Interviewer: The target is a DUF6916 domain-containing protein from Xanthomonadales: MFDLSQLNPEHFESLVGSELPIVDSHHAFTLKAVARLKSPSPRGEPFALTLAAPAATRGTQGLYRLQHPQLGTLEVFLVPIAPVDGQALFEAVFN

The starting design is a helical minibinder: GVKELLKAFLESIKILEKRGDKEGLRRFARSFVNNFGIFSEKAKKKASRFYDLLEEEVEEIAREKRPLNGFDEFEKIFEREFMREILFQ

The two are predicted to dock like this:
């Protein structure tokens, strides 16, 4: 399992618009955005991911095992946020 | 170590609170679990529960515009209930 402390926003910026498959599932999140954050942080480059859930699916917050095409399996905590255009959204924040 | 990371995390929350940055506070709380590298099933459940409690405290601060006076209690809960299980699972 990839060490989340080694993640940078550059690991995701080229993947905007792509799916991140959920391990052992037929479902995937779609990466909608990468936001570089300005908040104070122990991480050198804090950032957030906005992910769209599979259509019409409302998930709960929790740990999800996502497949990254170069890094392998990422175990990431996702939180539901306000939907946009009826699309269920989740956020992963790395500070 | 993890205790130093928690201290840095709490200092960042104090800075965000002083700025009145309510979205920054919510977003920083959401990042908590991702910062501690939780991998065991038991540790995952405890970390998610700790996130729920932290999120409630941040929302109360944002709603009531009160200082982060109660956060010392969350530090005690984290050390007692979660830090050993996160580190030693």
């Amino acid at each position: 399992m990839f060490d989340l402390s080694q993640l940078n926003p550059e690991h995701f910026e080229s993947l905007v618009g792509s799916e991140l498959p959920i391990v052992d599932s037929h479902h995937a999140f779609t990466l909608k955005a990468v936001a570089r954050l300005k908040s104070p942080s122990p991480r050198g480059e804090p950032f957030a991911l906005t992910l769209a859930a599979p259509a019409a699916t409302r998930g709960t917050q929790g740990l999800y095992r996502l497949q990254h095409p170069q890094l392998g399996t990422l175990e990431v905590f996702l939180v539901p946020i306000a939907p946009v255009d009826g699309q269920a959204l989740f956020e992963a924040v790395f500070n | 170590g993890v205790k130093e990371l928690l201290k840095a995390f709490l200092e960042s929350i104090k800075i965000l609170e002083k700025r009145g940055d309510k979205e920054g506070l919510r977003r920083f709380a959401r990042s908590f679990v991702n910062n501690f590298g939780i991998f065991s099933e038991k540790a995952k459940k405890k970390a998610s529960r700790f996130y729920d409690l932290l999120e409630e405290e941040v929302e109360e601060i944002a709603r009531e515009k009160r200082p982060l006076n109660g956060f010392d209690e969350f530090e005690k809960i984290f050390e007692r209930e979660f830090m050993r299980e996160i580190l030693f699972q």

Where do they meet?

Designer: The binder's second and third helices lie across target strands bearing Leu63, Glu75, Phe77, Val79, Glu91 and Val93, near the terminal Asn95. Its first helix meets the target loop around Pro40. Structures and binding outcomes here are all computed, not measured.

Interviewer: Round one makes two binder replacements, Ala43Val and Lys44Met. What happens?

Designer: Predicted binding is much stronger, and both carry forward. On helix three, Lys44 touches target Leu63 and forms a salt bridge with Glu75. Methionine gives up the charge but touches both, plus target Leu4, so a flexible nonpolar chain may suit this patch. Position 43 has no steady contact either way, though valine could help indirectly.

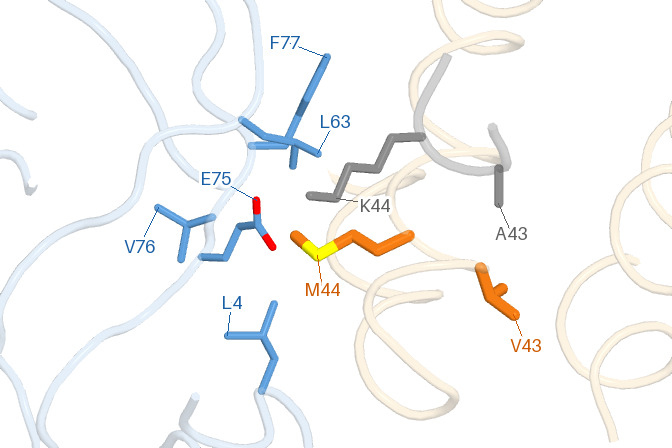
Lys44Met and Ala43Val near target Leu4, Leu63 and Glu75, with old side chains gray, new ones orange and target residues blue. Only one of the repeated predictions is pictured each time, with dashes for its possible hydrogen bonds; the text follows the consensus of the predictions, so the two can differ.

Interviewer: From that design, what about Phe28Gln with Asn34Phe?

Designer: They come out far behind in the prediction, with no reliable placement of the binder. On helix two, Phe28 rests against target Asn95, while Asn34 hydrogen-bonds to the backbone of target Phe77 and Val93. Phenylalanine's side chain cannot make those bonds, a plausible cause.

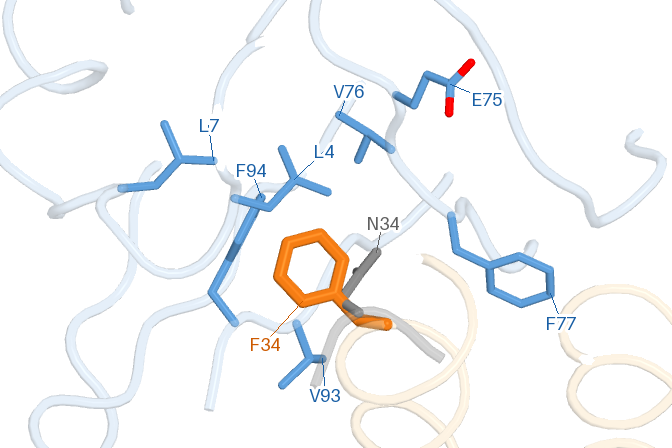
Asn34Phe among target Phe77, Val93 and Phe94.

Interviewer: And Leu16Phe with Arg30Ser?

Designer: The predicted effect is strongly negative, and the binding arrangement becomes uncertain. Leu16, on helix one, touches target Pro40. Arg30, on helix two, lies across target Val79 and Val93 and pairs with Glu91. Serine has neither that reach nor that charge, although the bulkier phenylalanine may also contribute.

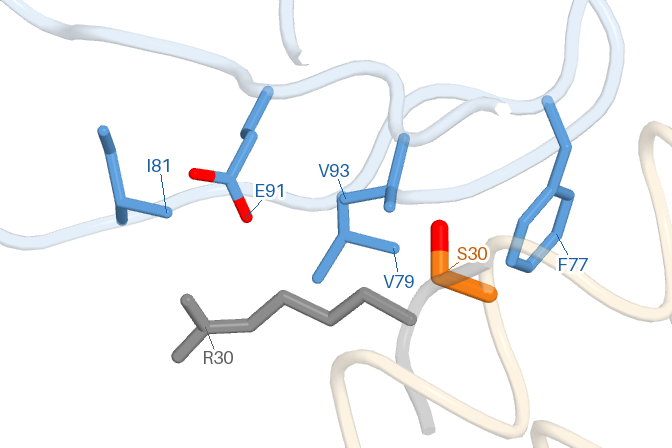
Arg30Ser beside target Val79, Glu91 and Val93.

Interviewer: How do Ser12Met and Phe28Leu fare?

Designer: They are predicted to impair binding severely, leaving no trustworthy complex. Ser12, on helix one, only grazes target Pro40, and Phe28 meets target Asn95. Methionine might crowd the loop, or leucine might poorly replace the flat ring.

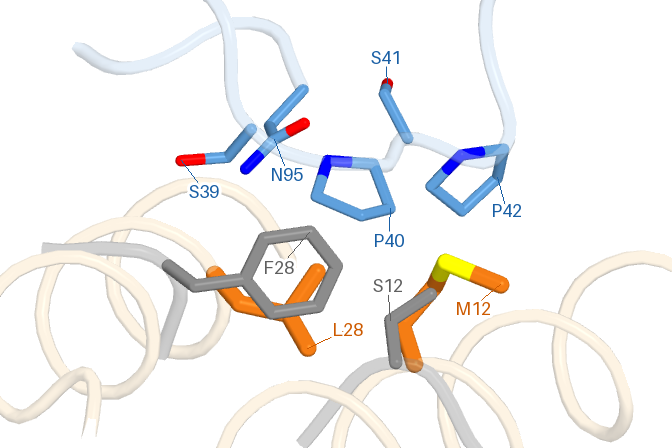
Ser12Met and Phe28Leu near target Pro40 and Asn95.

Interviewer: What follows from Asn34Ser and Tyr51Gln?

Designer: Predicted binding is far weaker, and the binder finds no clear position. Serine is polar but probably too short to reproduce Asn34's backbone bonds. On helix three, glutamine removes the ring that Tyr51 lays against target Gln61, Phe77 and Val79.

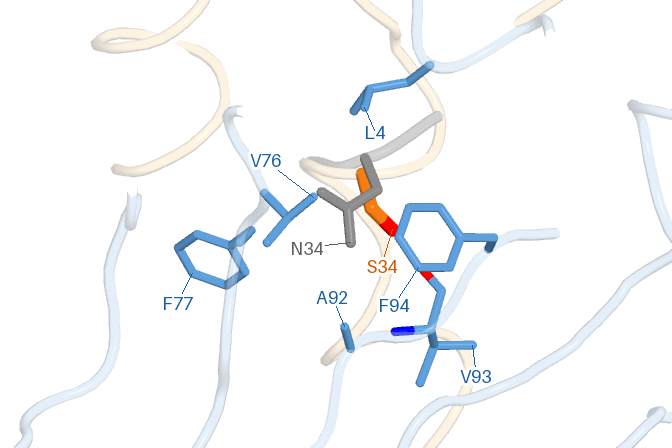
Asn34Ser near target Phe77 and Val93, overlaid on the earlier design's pose.

Interviewer: Suppose the replacements are Met44Leu and Tyr51Phe.

Designer: That pair is predicted to be highly deleterious, with the docking unresolved. Phenylalanine keeps the ring that meets target Phe77 but lacks the hydroxyl, while leucine branches where methionine extends toward target Leu4. Even similar side chains may not be interchangeable, though the fault could lie with either.

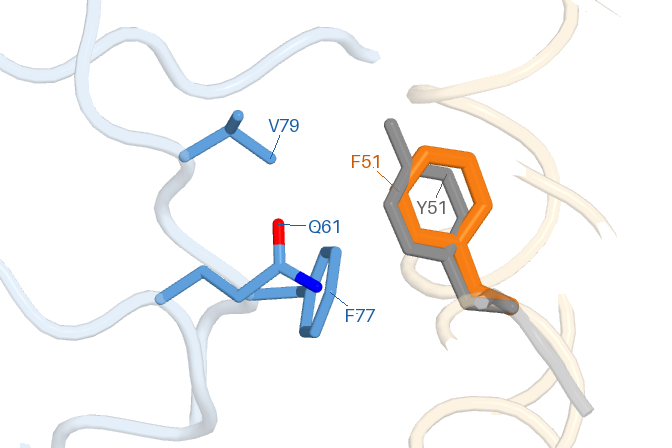
Tyr51Phe beside target Gln61, Phe77 and Val79.

Interviewer: What about Phe28Ile and Glu55Tyr?

Designer: The prediction puts them far behind and offers no dependable pose. Glu55, on helix three, only brushes target Gln61, so there is little contact to lose, though tyrosine adds bulk. Phe28 again loses the ring facing target Asn95, which may matter, but it never changes alone.

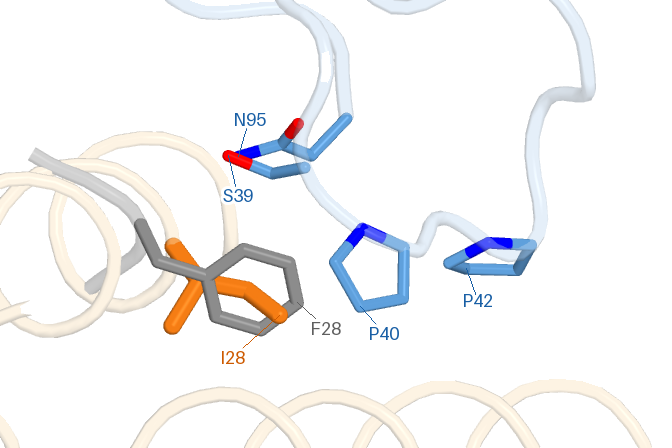
Phe28Ile near target Pro40, Pro42 and Asn95.

Interviewer: And Val33Ile together with Met44Leu?

Designer: Binding is predicted to be much weaker, with no convincing complex. Val33, on helix two, sits against target Phe77, where an extra carbon might not fit. Leucine could also disturb position 44's packing against target Leu4, Leu63 and Glu75.

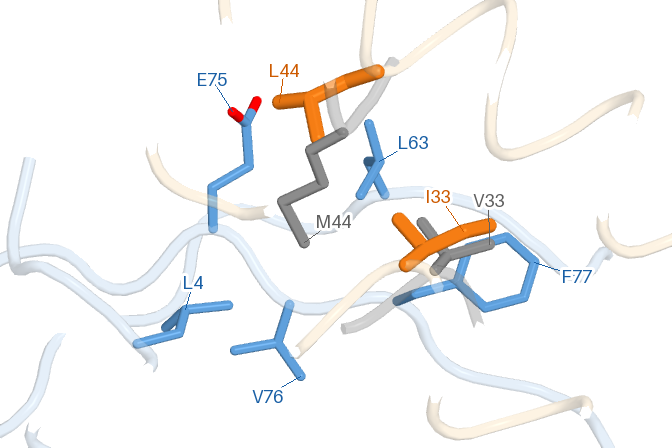
Met44Leu and Val33Ile near target Leu63, Glu75 and Phe77.

Interviewer: How does Met44Leu do alongside Asn35His?

Designer: The predicted effect is negative. On helix two, Asn35 hardly reaches target Asn95, whereas histidine touches it, Pro42 and Arg43, and hydrogen-bonds to Arg43. Leu44 keeps target Leu63 and Glu75 but loses Leu4. Histidine's added contacts may fail to offset that loss, or may carry a cost themselves.

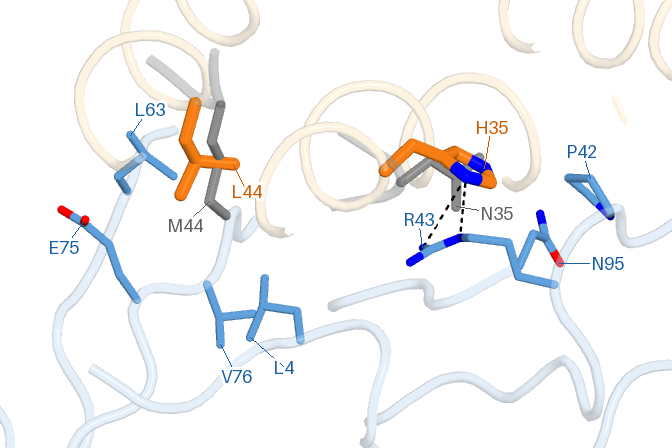
Met44Leu and Asn35His with target Leu4, Arg43, Leu63 and Asn95.

Interviewer: What do Arg27Phe and Ile38Lys do?

Designer: They are predicted to impair binding greatly. Both sit on helix two. Phe27 touches target Leu37, Ala48 and Val93 but forfeits arginine's salt bridge to Glu91. Lys38 loses isoleucine's contact with target Ser5 and scarcely reaches Asp3. The new nonpolar packing apparently cannot cover those losses.

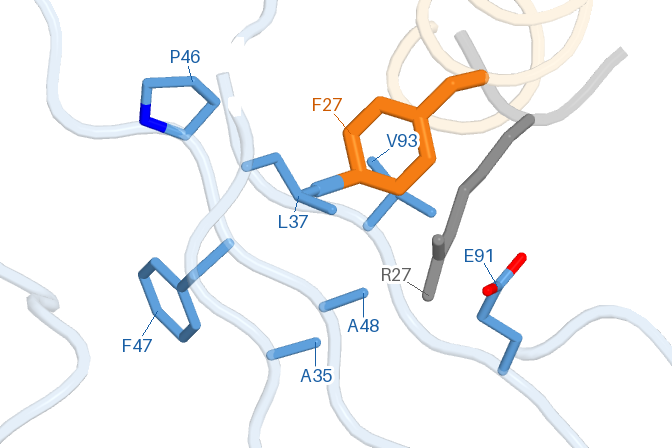
Arg27Phe among target Leu37, Ala48, Glu91 and Val93.

Interviewer: And Arg27Leu with Val33Ala?

Designer: These come out far behind in the prediction, and the binder's placement is doubtful. Leucine cannot pair with target Glu91 either, and alanine offers less surface to target Phe77. Both results at position 27 fit a need for positive charge, without proving it.

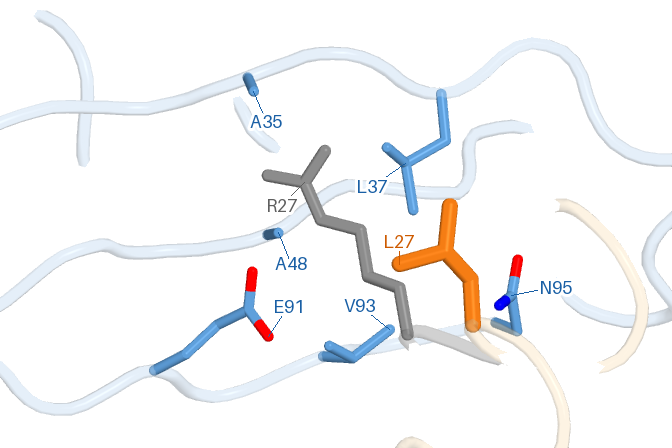
Arg27Leu near target Leu37, Glu91 and Val93.

Interviewer: What is the result of Met44Val and Lys45His?

Designer: Predicted binding is much weaker. His45, on helix three, touches target Leu63 just as lysine does. Val44 also retains Leu63 but loses target Leu4 and Glu75, suggesting that it is too short to span the patch.

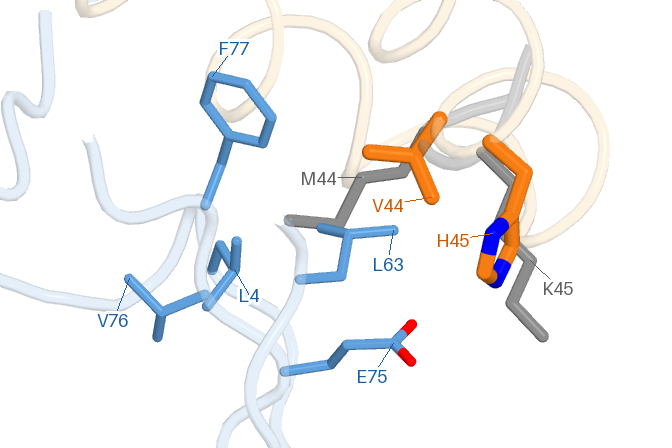
Met44Val and Lys45His near target Leu4, Leu63 and Glu75.

Interviewer: How about Asn34Ala and Gly37Arg?

Designer: The predicted effect is heavily negative, and no credible pose emerges. Alanine removes the amide that bonds to the target backbone. Gly37, on helix two, sits just within reach of target Asp3 and Leu4, where arginine may lack room despite the nearby acid.

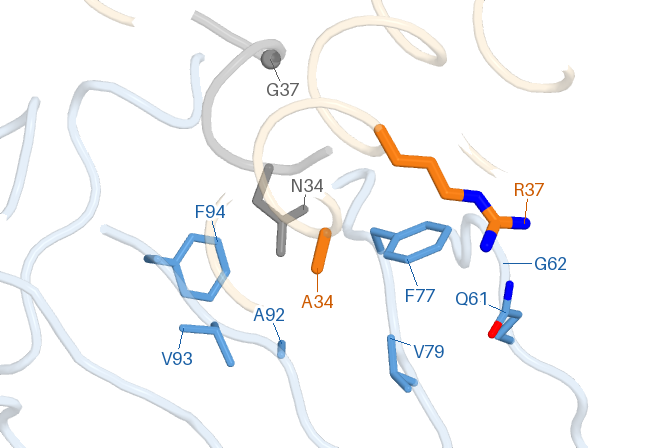
Asn34Ala and Gly37Arg with target Phe77, Val79 and Val93, overlaid on the earlier design's pose.

Interviewer: What happens with Ile38Asp and Met44Val?

Designer: They are predicted to be deleterious. Aspartate trades the contact with target Ser5 for a negative charge near target Asp3, which probably repels it. Val44 again reaches only target Leu63. Elsewhere, binder Ile15 gains contact with target Pro40, while binder Ser48 loses target Phe77.

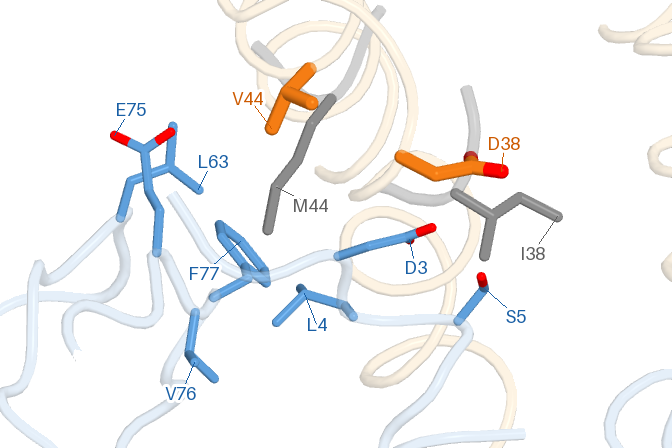
Met44Val and Ile38Asp near target Asp3, Ser5 and Leu63.

Interviewer: And Val33Pro with Ser48Val?

Designer: They are predicted to improve binding greatly, and both join the best design so far. On helix three, Ser48 touches target Phe77, and valine adds target Leu63, plausibly a better nonpolar match. Pro33 keeps the Phe77 contact. Proline often bends helices, but the contacts don't reveal its contribution. Binder Ile15 and Leu16 also gain target Pro40 and Ser39, respectively, while binder Lys45 loses Leu63.

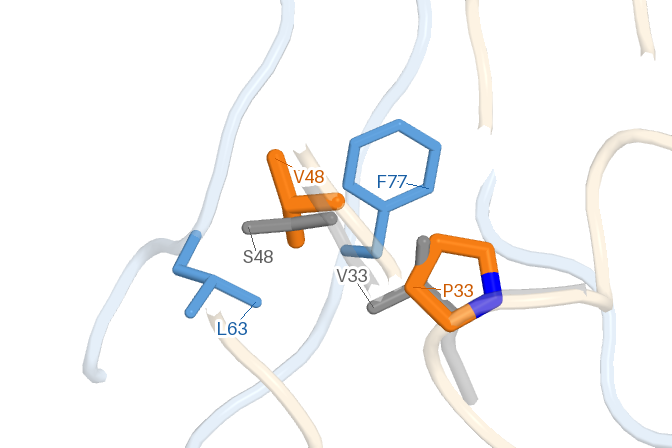
Ser48Val and Val33Pro beside target Leu63 and Phe77.

Interviewer: On that background, what do Gly24Leu and Asn35Asp do?

Designer: They come out ahead in the prediction, and both are kept. Gly24, on helix two, has no steady contact, whereas leucine reaches target Leu37 and Ser39. Asn35 at this point hydrogen-bonds to target Arg43, and aspartate bonds to the backbone of target Asn95 instead. Added packing, the new bond or both could explain the gain. Nearby, target Leu4 passes from binder Asn34 to Ile38, and binder Met44 picks up target Glu75 and Val76.

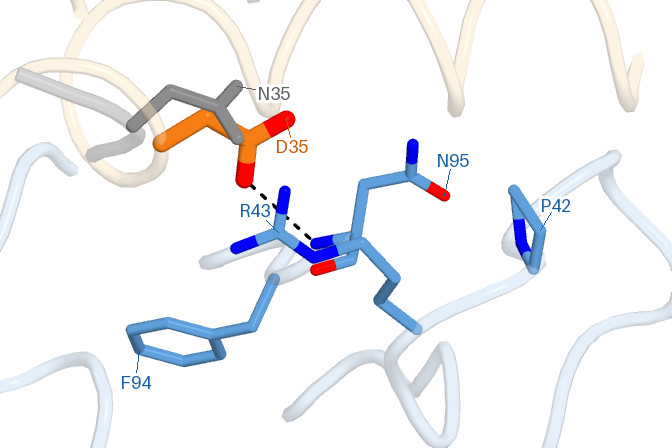
Asn35Asp near target Arg43, Phe94 and Asn95.

Interviewer: What about Ser12Asn and Arg66Lys?

Designer: The pair is predicted to be neutral and is not retained. Asparagine touches target Pro40 as serine does, though binder Ile15 loses that contact. Position 66, in a binder loop, stays positive and has no steady target contact, so little change makes sense.

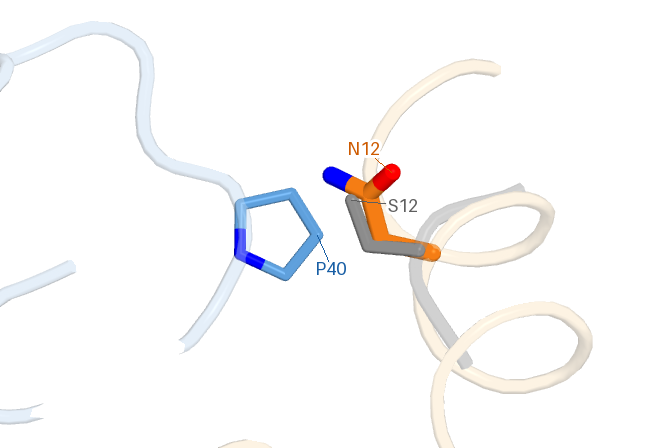
Ser12Asn beside target Pro40.

Interviewer: And Leu16Lys with Pro33Phe?

Designer: Predicted binding is far weaker, with no well-defined arrangement. Lysine brings charge to where leucine lies against target Ser39 and Pro40, and phenylalanine puts a large ring where compact proline meets target Phe77. Either could disrupt the fit.

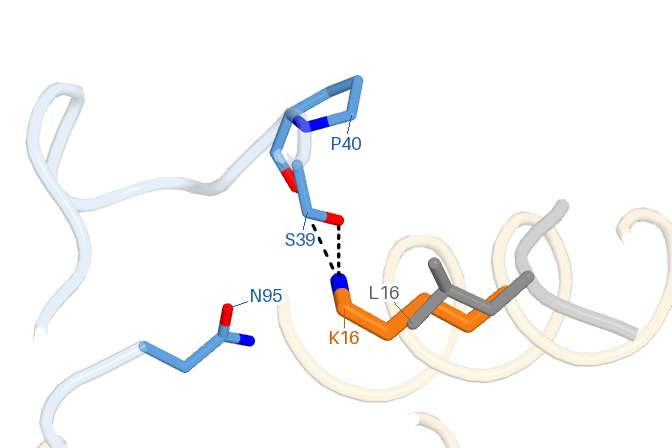
Leu16Lys near target Ser39, Pro40 and Asn95.

Interviewer: Which design is best overall?

Designer: The one carrying Gly24Leu, Val33Pro, Asn35Asp, Ala43Val, Lys44Met and Ser48Val. Its interface is confidently modelled, and predicted binding is far stronger than at the start.

Its sequence is: GVKELLKAFLESIKILEKRGDKELLRRFARSFPNDFGIFSEKVMKKAVRFYDLLEEEVEEIAREKRPLNGFDEFEKIFEREFMREILFQ

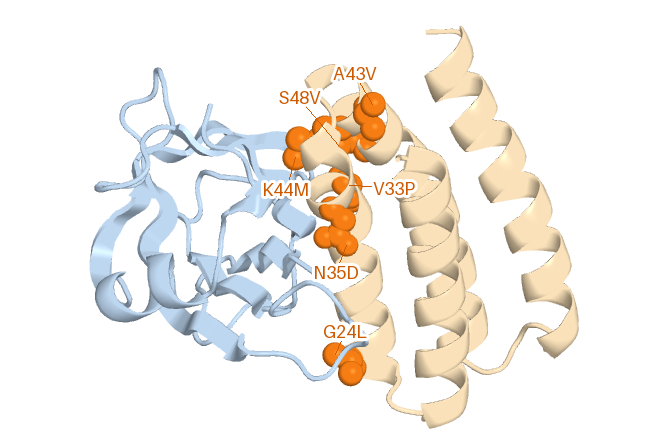
The final complex, with the target pale blue, the binder pale orange and side chains that differ from the start as orange spheres.

Interviewer: What does this target want from a binder?

Designer: The predictions favor nonpolar coverage of target Leu63 and Phe77: a long, flexible methionine at binder position 44, valine at 48, a compact residue at 33 and tyrosine at 51. They favor aliphatic side chains around the edges, with binder Leu16 and Leu24 against the target's Leu37 to Pro40 loop and binder Ile38 against target Leu4 and Ser5.

Among polar contacts, they favor binder Asn34 bonding to the backbone of target Phe77 and Val93, and binder Arg27 and Arg30 pairing with target Glu91. Binder Asp35 and Phe28 meet target Asn95.

They argue against removing those arginines, the amide at 34 or the ring at 28, and against branched residues at 44, bulk at 33 or charge at 38. Because every replacement comes with a partner, each single-position preference remains an inference.